# Substitutions in a minibinder against a Triticinae sulfotransferase

The target, a sulfotransferase from Triticinae: MSLACALAGGPAAFKDVFVDSRHDPPLPLPKKDHSGGDGDGDALTSNPMTGQRLYQGTWVMEGWIPGIVQIQNGGGFTPRRGDVILASPPKCGTTWLKALAFATMARGAHPPAAPDHPLLRHTPHDCVPFMEVIVSGGWGSKLDALPSPRLLSTHMPYSTLPASITKNPDCKIVYICRDPKDMVVSMWHFLRHPRPNLSFNDMFELTCEGRSLCGPFWDHILGYWNAGKTMSGDEGQPEMTSAAVLFLRYEEMIKDPANNVRKLARFVGQPFSAAEEETKVVDDIVDLCSFEKLSSLKVNKAGPVVFTKYPRESYFRRGGVGDWMNHMTPEMAHRFDALLQSKFHGSGLDLL

The starting minibinder, 81 residues long: KTIKELRIAVFNDKEFQKALKEVKTLEIFKEKLRKYVKKLKKAGFSKDDIEDVIFMFMGFYPRLSLLSDKEQEEITDIIYS

Predicted starting complex, target first:
């Protein structure tokens, strides 16, 4: 059976896959290393604003660490042929990418115009699971129960992904990044829900120090950028044993969503047919996944039926490109530009 | 007795924050939640606000955020009892 045949039906929505019960026991959080460095060893110190800890050079939610460890050790996730992994820093349009990728890949089983489409019944986060969160929650067996092809997501930086993913030519990685100044603003709005008194200035300073969620953000972005460059270098091919990486820019996706949907479809081996182009299937996907459509659905609004923890509308706030100009002083912006120049110089990636 | 005051109160409650971080099973968490919900109700917070805020903080921890529909109903029952 060819890979194309195995992918024809597309991914199932994670929430629609039934398992009888949680098969894995809940994993304990790693204990603080009491024999570690004196004072406030920052590897195990929670960030007081969000419950983050430093893990392998990256600031992550402490609750994610058991799942990250299991994924790295092969105990909670085994890659399969045809897996597609959506990777991003937080607040880079992840919710929108999940919707677009799911609608695109699942269009054979779930036409985008269908009135019972999974995205009309579930938030995108319930269609496309976060690997480290699912494994940390004791639901690794539900990932195994997903039919192939699987559409999965992660906030793990490239350097923390196991070789079973990065050195696996049967896996595909789709990365999205956003203007880092807009990421800071989006993160601040998000984190203010549990911390109403969180100042933007404090968030800005933490971010510049590399202590944002999944920070340093420059290492996160550059890790995937460099991995994708290797695959599209002078010869235009990756190593034969490496996962392919598609690198997307949130700002470009806003300018031309249809073009980026086609690019995504080609990348995952499901290009739109002439018949699909004639019947405007791409336009139906863009419409289904539009901010206006998704943000108006009850399933995507705040309420007691909640498993995403914040008001659901906070995941659908579409701050425009350049919203940072409403929050940063000229001095903050200049300092951030100098930081970007310093970290991204010579990389071939221009985020200014 | 606003929802903002509740968010601040829950964020600053070290015992409850520890219960969220160190949960091993849902049943152990539910025991601690029963006690804390009584405390919040005695402080004058509404059941609806308590539900919204408690689920928000549970969401930082996958062991508490990835509940089945039945498990979510059990948490809701504790809050509204």
């Amino acid at each position: 059976m060819s890979l194309a045949c195995a992918l024809a039906g597309g991914p199932a929505a994670f929430k629609d896959v039934f398992v009888d019960s949680r098969h894995d026991p809940p994993l304990p959080l790693p204990k603080k290393d009491h024999s570690g460095g004196d004072g406030d060893g920052d590897a195990l110190t929670s960030n007081p604003m969000t419950g983050q800890r430093l893990y392998q050079g990256t600031w992550v939610m402490e609750g994610w660490i058991p799942g990250i460890v299991q994924i790295q050790n092969g105990g909670g996730f085994t890659p399969r042929r045809g897996d597609v992994i959506l990777a991003s820093p937080p607040k880079c349009g992840t919710t929108w990418l999940k919707a677009l990728a799911f609608a695109t890949m699942a269009r054979g089983a779930h036409p985008p115009a269908a009135p019972d489409h999974p995205l009309l019944r579930h938030t995108p986060h319930d269609c496309v699971p976060f690997m480290e969160v699912i494994v940390s929650g004791g639901w690794g067996s539900k990932l195994d129960a997903l039919p192939s092809p699987r559409l999965l997501s992660t906030h793990m930086p490239y350097s923390t992904l196991p070789a079973s993913i990065t050195k696996n030519p049967d896996c595909k990685i789709v990365y999205i990044c956003r203007d880092p100044k807009d990421m800071v603003v989006s993160m601040w709005h998000f984190l203010r829900h549990p911390r109403p008194n969180l100042s933007f200035n404090d968030m800005f300073e933490l971010t510049c120090e590399g202590r944002s969620l999944c920070g340093p953000f420059w290492d996160h972005i550059l890790g995937y950028w460099n991995a994708g460059k290797t695959m599209s270098g002078d010869e235009g091919q990756p190593e034969m044993t490496s996962a392919a990486v598609l690198f997307l820019r949130y700002e470009e996706m806003i300018k031309d969503p249809a073009n980026n949907v086609r690019k995504l479809a080609r990348f995952v081996g499901q290009p739109f047919s002439a018949a699909e182009e004639e019947t405007k299937v791409v336009d139906d996907i863009v419409d289904l996944c539009s901010f206006e459509k998704l943000s108006s659905l009850k399933v995507n609004k705040a309420g007691p039926v909640v498993f995403t923890k914040y008001p659901r509308e906070s995941y659908f706030r579409r701050g425009g490109v350049g919203d940072w100009m409403n929050h940063m002083t000229p001095e903050m912006a200049h300092r951030f530009d100098a930081l970007l120049q310093s970290k991204f110089h010579g990389s071939g990636l221009d985020l200014l | 007795k606003t929802i903002k005051e509740l968010r601040i109160a829950v964020f600053n409650d070290k015992e409850f924050q520890k219960a969220l971080k160190e949960v091993k099973t849902l049943e152990i968490f539910k025991e601690k939640l029963r006690k804390y919900v009584k405390k919040l109700k005695k402080a004058g917070f509404s059941k609806d606000d308590i539900e919204d805020v408690i689920f928000m903080f549970m969401g930082f921890y996958p062991r508490l955020s990835l509940l089945s529909d039945k498990e979510q109903e059990e948490i809701t029952d504790i809050i509204y009892s």

At the start, binder helices 1 and 4 rest on the target stretch from His193 to Pro196. The loop after helix 4 covers a largely hydrophobic target patch around Val133, Ile134 and Trp139, and helix 5 makes a salt bridge to target Arg22.

The structures and the direction of every binding change are computed, and no measurement confirms them. Each step is built on the running best and compared with it.

## Helix 4 and its surroundings

Q: Binder Met56, in helix 4, lies against target His193 and Pro194. In the loop, binder Arg63 touches target Pro26 and hydrogen-bonds to the Leu27 backbone. By your best estimate, does M56Q+R63M strengthen, weaken or preserve binding?

A: It weakens it, by this estimate. The binder cannot be placed reliably. Methionine cannot make arginine's hydrogen bond, and glutamine is more polar than the methionine it replaces, so either substitution could be responsible.

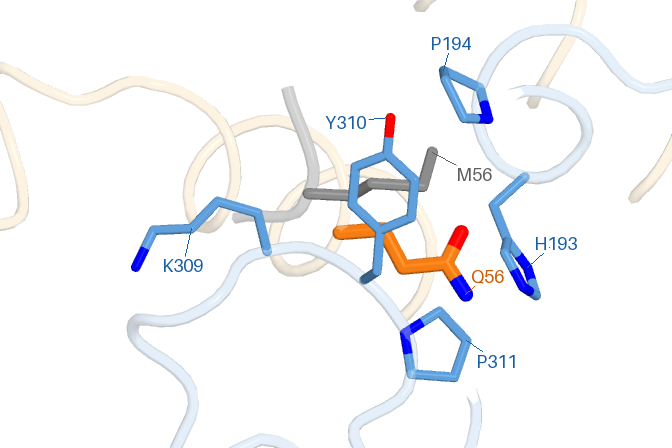
M56Q laid onto the earlier pose, with the old side chain gray, the new one orange, and target residues including His193 and Pro194 blue. The close-ups each come from a single predicted structure, whose polar contacts are dashed; only those that persist from model to model count as bonds in the text.

Q: Binder Leu66, in the loop, nestles among target Val133, Ile134, Gly137 and Trp139, its backbone hydrogen-bonded to Trp139. Does M56G+L66F, which also removes the Met56 side chain, push affinity up or down?

A: Neither direction, the prediction suggests, so we keep the starting design. Binder Gly56 only grazes target Pro311. Binder Phe66 meets target Pro26, Val133, Ser136 and Gly137 without the Trp139 bond, and binder Phe60 picks up target Phe190. Gains and losses may cancel.

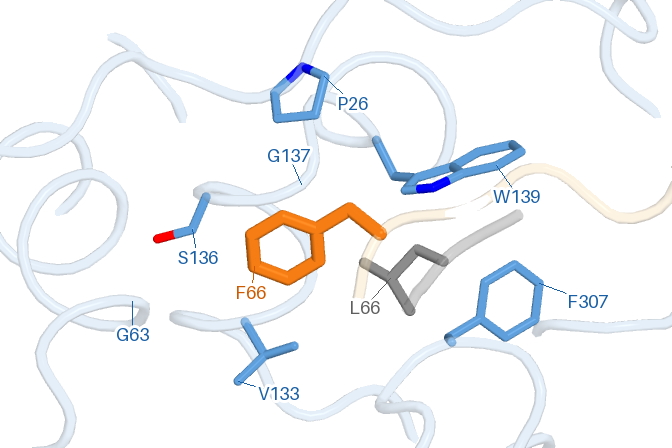
L66F beside target Pro26, Val133, Gly137 and Trp139.

Q: Binder Lys21, in helix 2, just brushes target Glu62. Would K21E make the binder better?

A: Probably not; it looks worse in the prediction, with no dependable placement. Reversing the charge likely turns attraction to target Glu62 into repulsion, which can act without close packing.

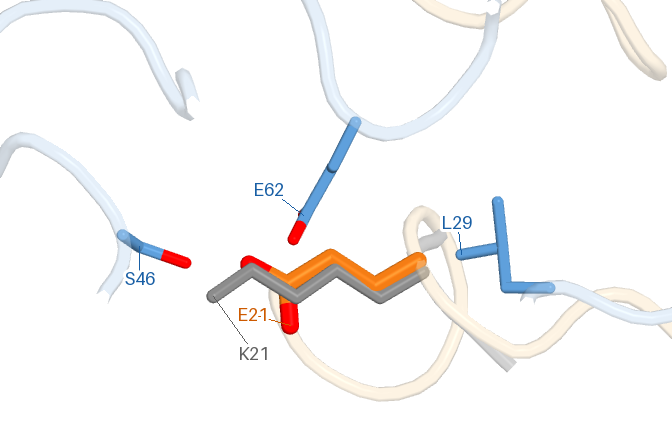
K21E laid onto the earlier pose, near target Leu29, Ser46 and Glu62.

Q: In helix 4, binder Phe55 skims target Pro304 and Lys309, while binder Phe60 presses on target Met61, Pro194 and Tyr310. Binder Glu71, in helix 5, pairs with target Arg22. Do you expect F55L+F60A+E71A to strengthen, weaken or preserve binding?

A: Weaken it, by this estimate, and the pose becomes uncertain. Two aromatic rings and a salt bridge go together, a plausible cost that we cannot divide among the substitutions.

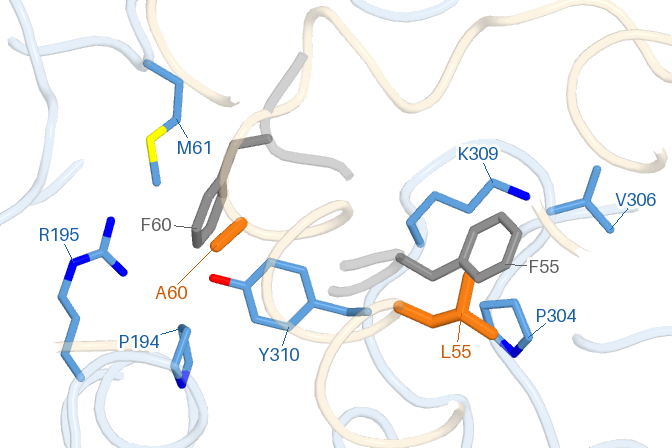
F60A and F55L with target Met61, Pro194, Pro304 and Tyr310.

## The loop and the helices around it

Q: Binder Ser65, in the loop, sits against target Lys309. In your opinion, does S65N push affinity up or down?

A: Up, as predicted, and this becomes the running best. The binder shifts, bringing its Asn65 against target Phe307. Binder Phe60 trades target Met61 for Phe190, and binder Arg63 gains hydrogen bonds to the backbones of target Asp24 and Gly137. The benefit may come from this wider resettling.

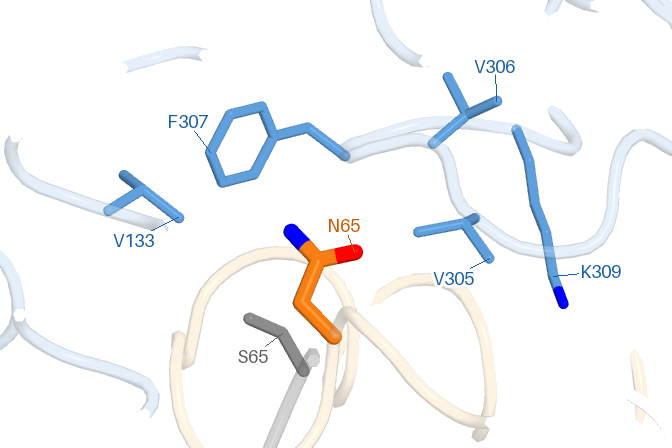
S65N among target Val133, Phe307 and Lys309.

Q: In helix 1, binder Val10 has no lasting target contact, and binder Phe11 covers target Arg195 and Pro196. Binder Leu66 now touches target Phe14, Ile134 and Trp139. Would V10I+F11V+L66Y make the binder better?

A: Probably, yes: the predicted gain is large, and all three substitutions carry forward. Binder Tyr66 keeps leucine's partners, adds target Phe307, and hydrogen-bonds through its backbone to target Arg22 and Trp139. In the binder's first helix, Ile10 stays unengaged, Val11 keeps only target Pro196, and Ile8 loses that proline. The larger ring may fill the hydrophobic patch better, though this step does not isolate it.

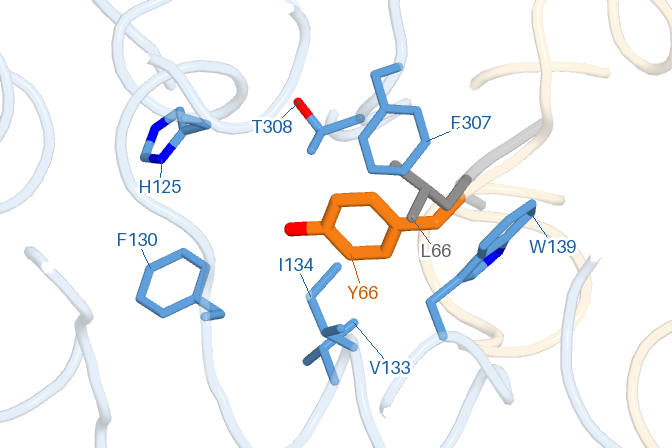
L66Y among target Ile134, Trp139 and Phe307.

Q: Binder Phe55 now leans on target Pro304 and Lys309, and binder Phe60 on target Met61, Phe190, Pro194 and Pro311. Does F55N+F60V+Y66L, which also takes tyrosine out of the hydrophobic patch, strengthen, weaken or preserve binding?

A: It weakens it greatly, by this estimate. No trustworthy pose emerges. Three rings give way to smaller side chains, which probably leave nonpolar target surface poorly covered.

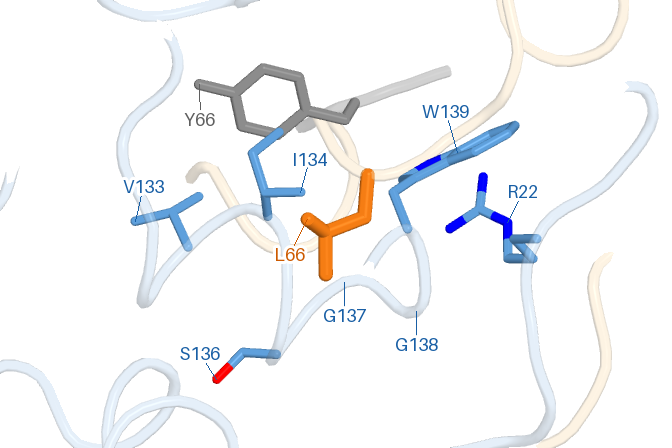
Y66L laid onto the earlier pose, near target Arg22, Ile134 and Trp139.

Q: Binder Arg7, in helix 1, lightly touches target Arg192 and Hi193, while binder Asp52, in helix 4, has no regular partner. Binder Tyr66 lies against target Trp139 and Phe307. Does R7K+D52S+Y66F push affinity up or down?

A: Far down, in the prediction, with the placement unresolved. Phenylalanine lacks only tyrosine's hydroxyl, but the hydrogen bonds seen at this position use the backbone. The contacts do not explain so large a drop.

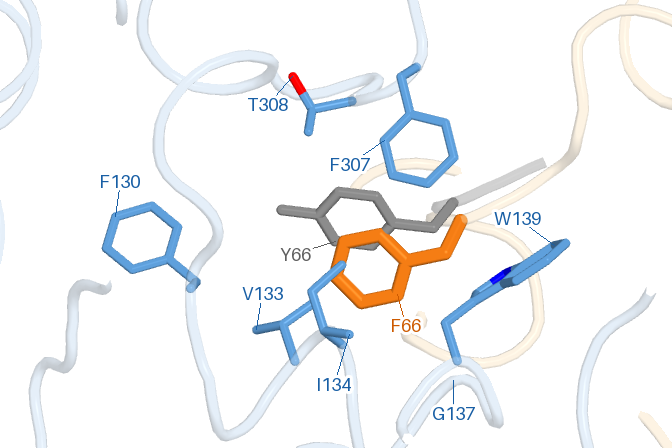
Y66F laid onto the earlier pose, near target Ile134, Trp139 and Phe307.

Q: Binder Phe57, in helix 4, rests on target Pro194, and binder Asp69, in helix 5, forms a salt bridge with target Lys15. Would F57E+Y66H+D69E, again replacing the tyrosine beside target Trp139, make the binder better?

A: Probably not; the computed result is far worse and offers no reliable pose. A carboxylate seems ill suited to a proline ring, histidine is smaller and more polar than tyrosine, and a longer acid may misalign the salt bridge. Any could contribute.

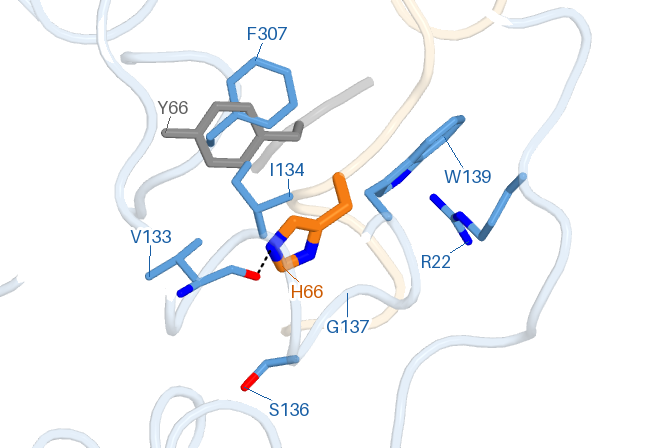
Y66H with target Arg22, Ile134, Trp139 and Phe307.

Q: Binder Pro62, in the loop, fits against target Gly63, Val133 and Ser136, with binder Arg7 and Tyr66 placed as before. What is your estimate for R7K+P62E+Y66F: stronger, weaker or preserved binding?

A: Much weaker, by this estimate, and the binder finds no clear position. Glutamate may loosen the loop and put charge against nonpolar surface. However, R7K and Y66F also appear together in an earlier loss, so we cannot single out P62E.

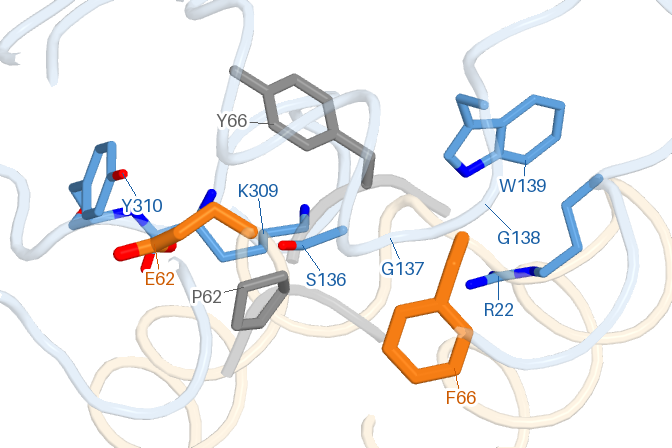
Y66F and P62E laid onto the earlier pose, near target Ser136, Gly137 and Trp139.

## Helices 4 and 5 and the loop between them

Q: Binder Met56 now contacts target His193 and Pro311. Binder Gln72, in helix 5, touches target Val305 and hydrogen-bonds to Lys309. Which way does M56I+Q72E push affinity?

A: Sharply down, as modelled. Binder Ile56 meets target His193 and Val306, but binder Glu72 loses glutamine's contacts and only grazes target Lys15. Binder Phe55 leaves target Lys309, and the loop loses hydrogen bonds to target Gly137 and Arg22. The disturbance appears to spread beyond both substituted sites.

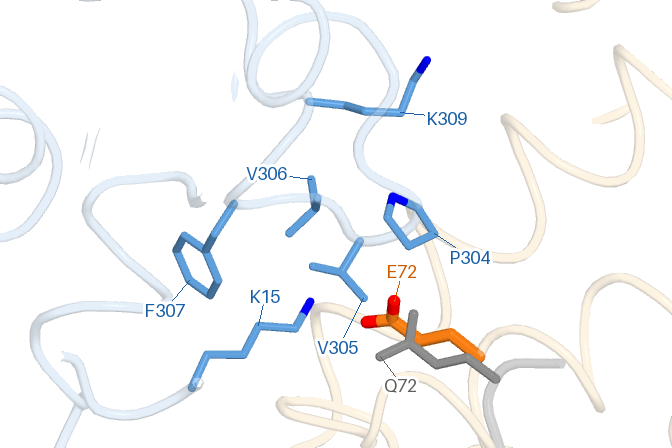
Q72E with target Lys15, Val305 and Lys309.

Q: Binder Asp52 still lacks a steady partner, and binder Asn65 now lies on target Val133. Would D52E+N65A make the binder better?

A: Probably, yes; it is predicted to improve and becomes the running best. Binder Glu52 remains unengaged, and binder Ala65 only brushes target Val133, Pro304 and Val305, so the contacts give no clear explanation. Glutamate may steady the helix, or alanine may let the loop settle.

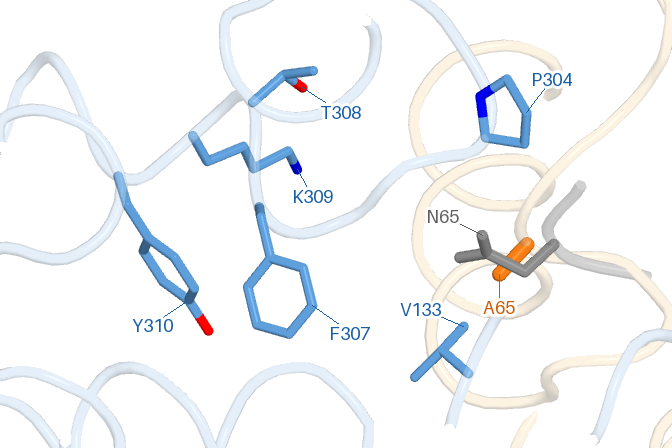
N65A with target Val133, Pro304 and Phe307.

Q: Binder Arg63 now lies along target Pro26 and Gly137, its backbone hydrogen-bonded to target Arg22 despite their like charges. Does R63M+A65L, which also enlarges that lightly touching alanine, strengthen, weaken or preserve binding?

A: It weakens it severely, by this estimate, leaving no credible pose. Leucine may crowd the loop, or methionine may be a poor replacement for arginine.

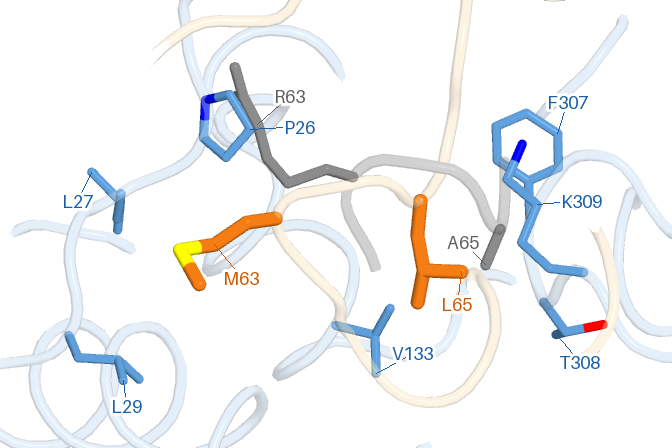
R63M and A65L with target Pro26, Val133 and Phe307.

Q: Binder Ser68, at the loop's end, touches target Trp139. Binder Phe57 and Asp69 still meet target Pro194 and Lys15, respectively. Would you say F57I+S68I+D69W pushes affinity up or down?

A: A long way down, in the prediction, and the placement is doubtful. Tryptophan cannot keep the salt bridge, while the isoleucines may fit their sites poorly. We cannot separate these costs.

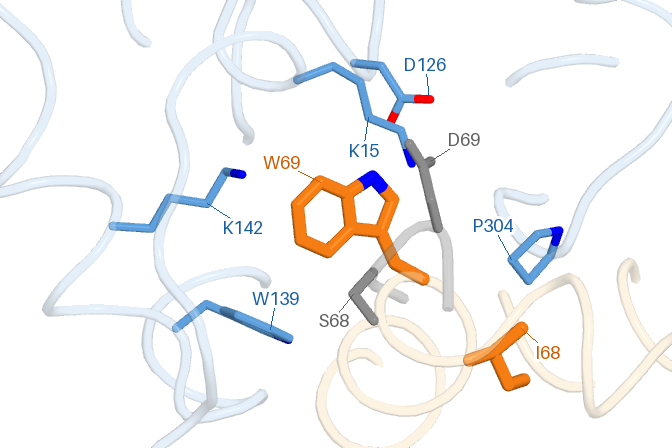
D69W and S68I laid onto the earlier pose, near target Lys15, Trp139 and Lys142.

Q: With binder Arg63 beside target Arg22, Pro26 and Gly137, and binder Ser68 on target Trp139, would R63M+S68T make the binder better?

A: Probably not; it is predicted to be far worse. Binder Thr68 keeps target Trp139, but binder Met63 retains only target Pro26. The pose moves, with binder Pro62 losing target Val133 and binder Phe60 gaining target Met61. Every step containing R63M fares worse, suggesting that arginine helps position the loop, although it is never replaced alone.

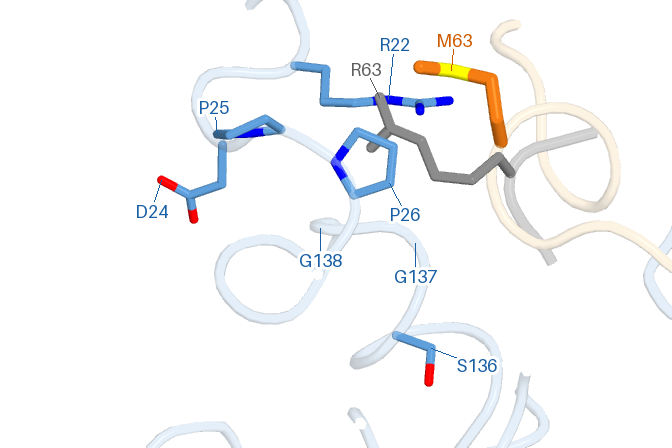
R63M with target Arg22, Pro26 and Gly137.

Q: Binder Met58, in helix 4, makes only glancing contact with target Pro304. Could you estimate whether M58Q strengthens, weakens or preserves binding?

A: It weakens it greatly, by this estimate, and no firm pose remains. So faint a contact hardly explains that. Methionine may support the binder's own packing in a way polar glutamine cannot.

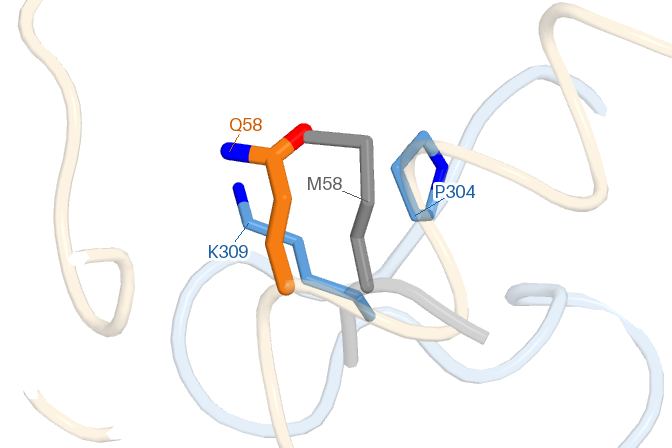
M58Q laid onto the earlier pose, near target Pro304 and Lys309.

## The whole interface

The best design overall carries V10I+F11V+D52E+S65A+L66Y relative to the start. It is predicted to be far better, and its interface is modelled with confidence.

Its sequence: KTIKELRIAIVNDKEFQKALKEVKTLEIFKEKLRKYVKKLKKAGFSKDDIEEVIFMFMGFYPRLAYLSDKEQEEITDIIYS

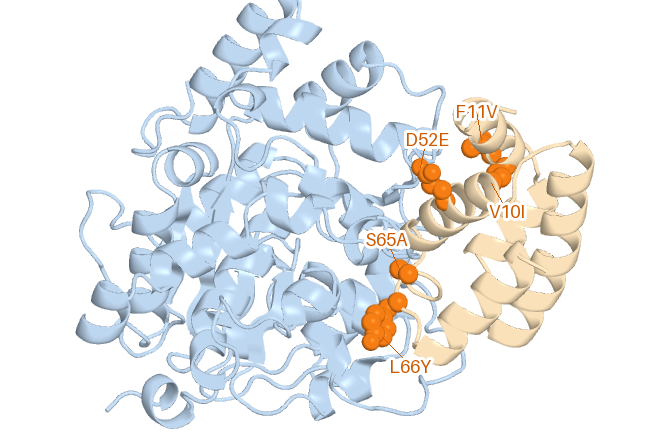
The final complex, with the target pale blue, the binder pale orange, and side chains that differ from the start as orange spheres.

What does this target want from a binder? The predictions favor a nonpolar face on helix 4, with binder Phe57 and Phe60 on target Pro194 and binder Phe55 on target Pro304. In the loop, they favor binder Pro62 against target Val133, arginine at 63, a small residue at 65, and tyrosine at 66. In the final model, that tyrosine packs with target Phe14, Ile134 and Trp139 and hydrogen-bonds to target Lys142, a setting suited to a ring with a polar tip.

Around this core, they favor complementary charges: binder Lys21, Asp69 and Glu71 pair with target Glu62, Lys15 and Arg22, respectively.

The clearest things to avoid are glutamate at binder position 21 and glutamine at 58, each predicted to hurt on its own. Combined substitutions also argue, less directly, against shrinking the interface rings, putting methionine at 63, or introducing acids at 57, 62 or 72.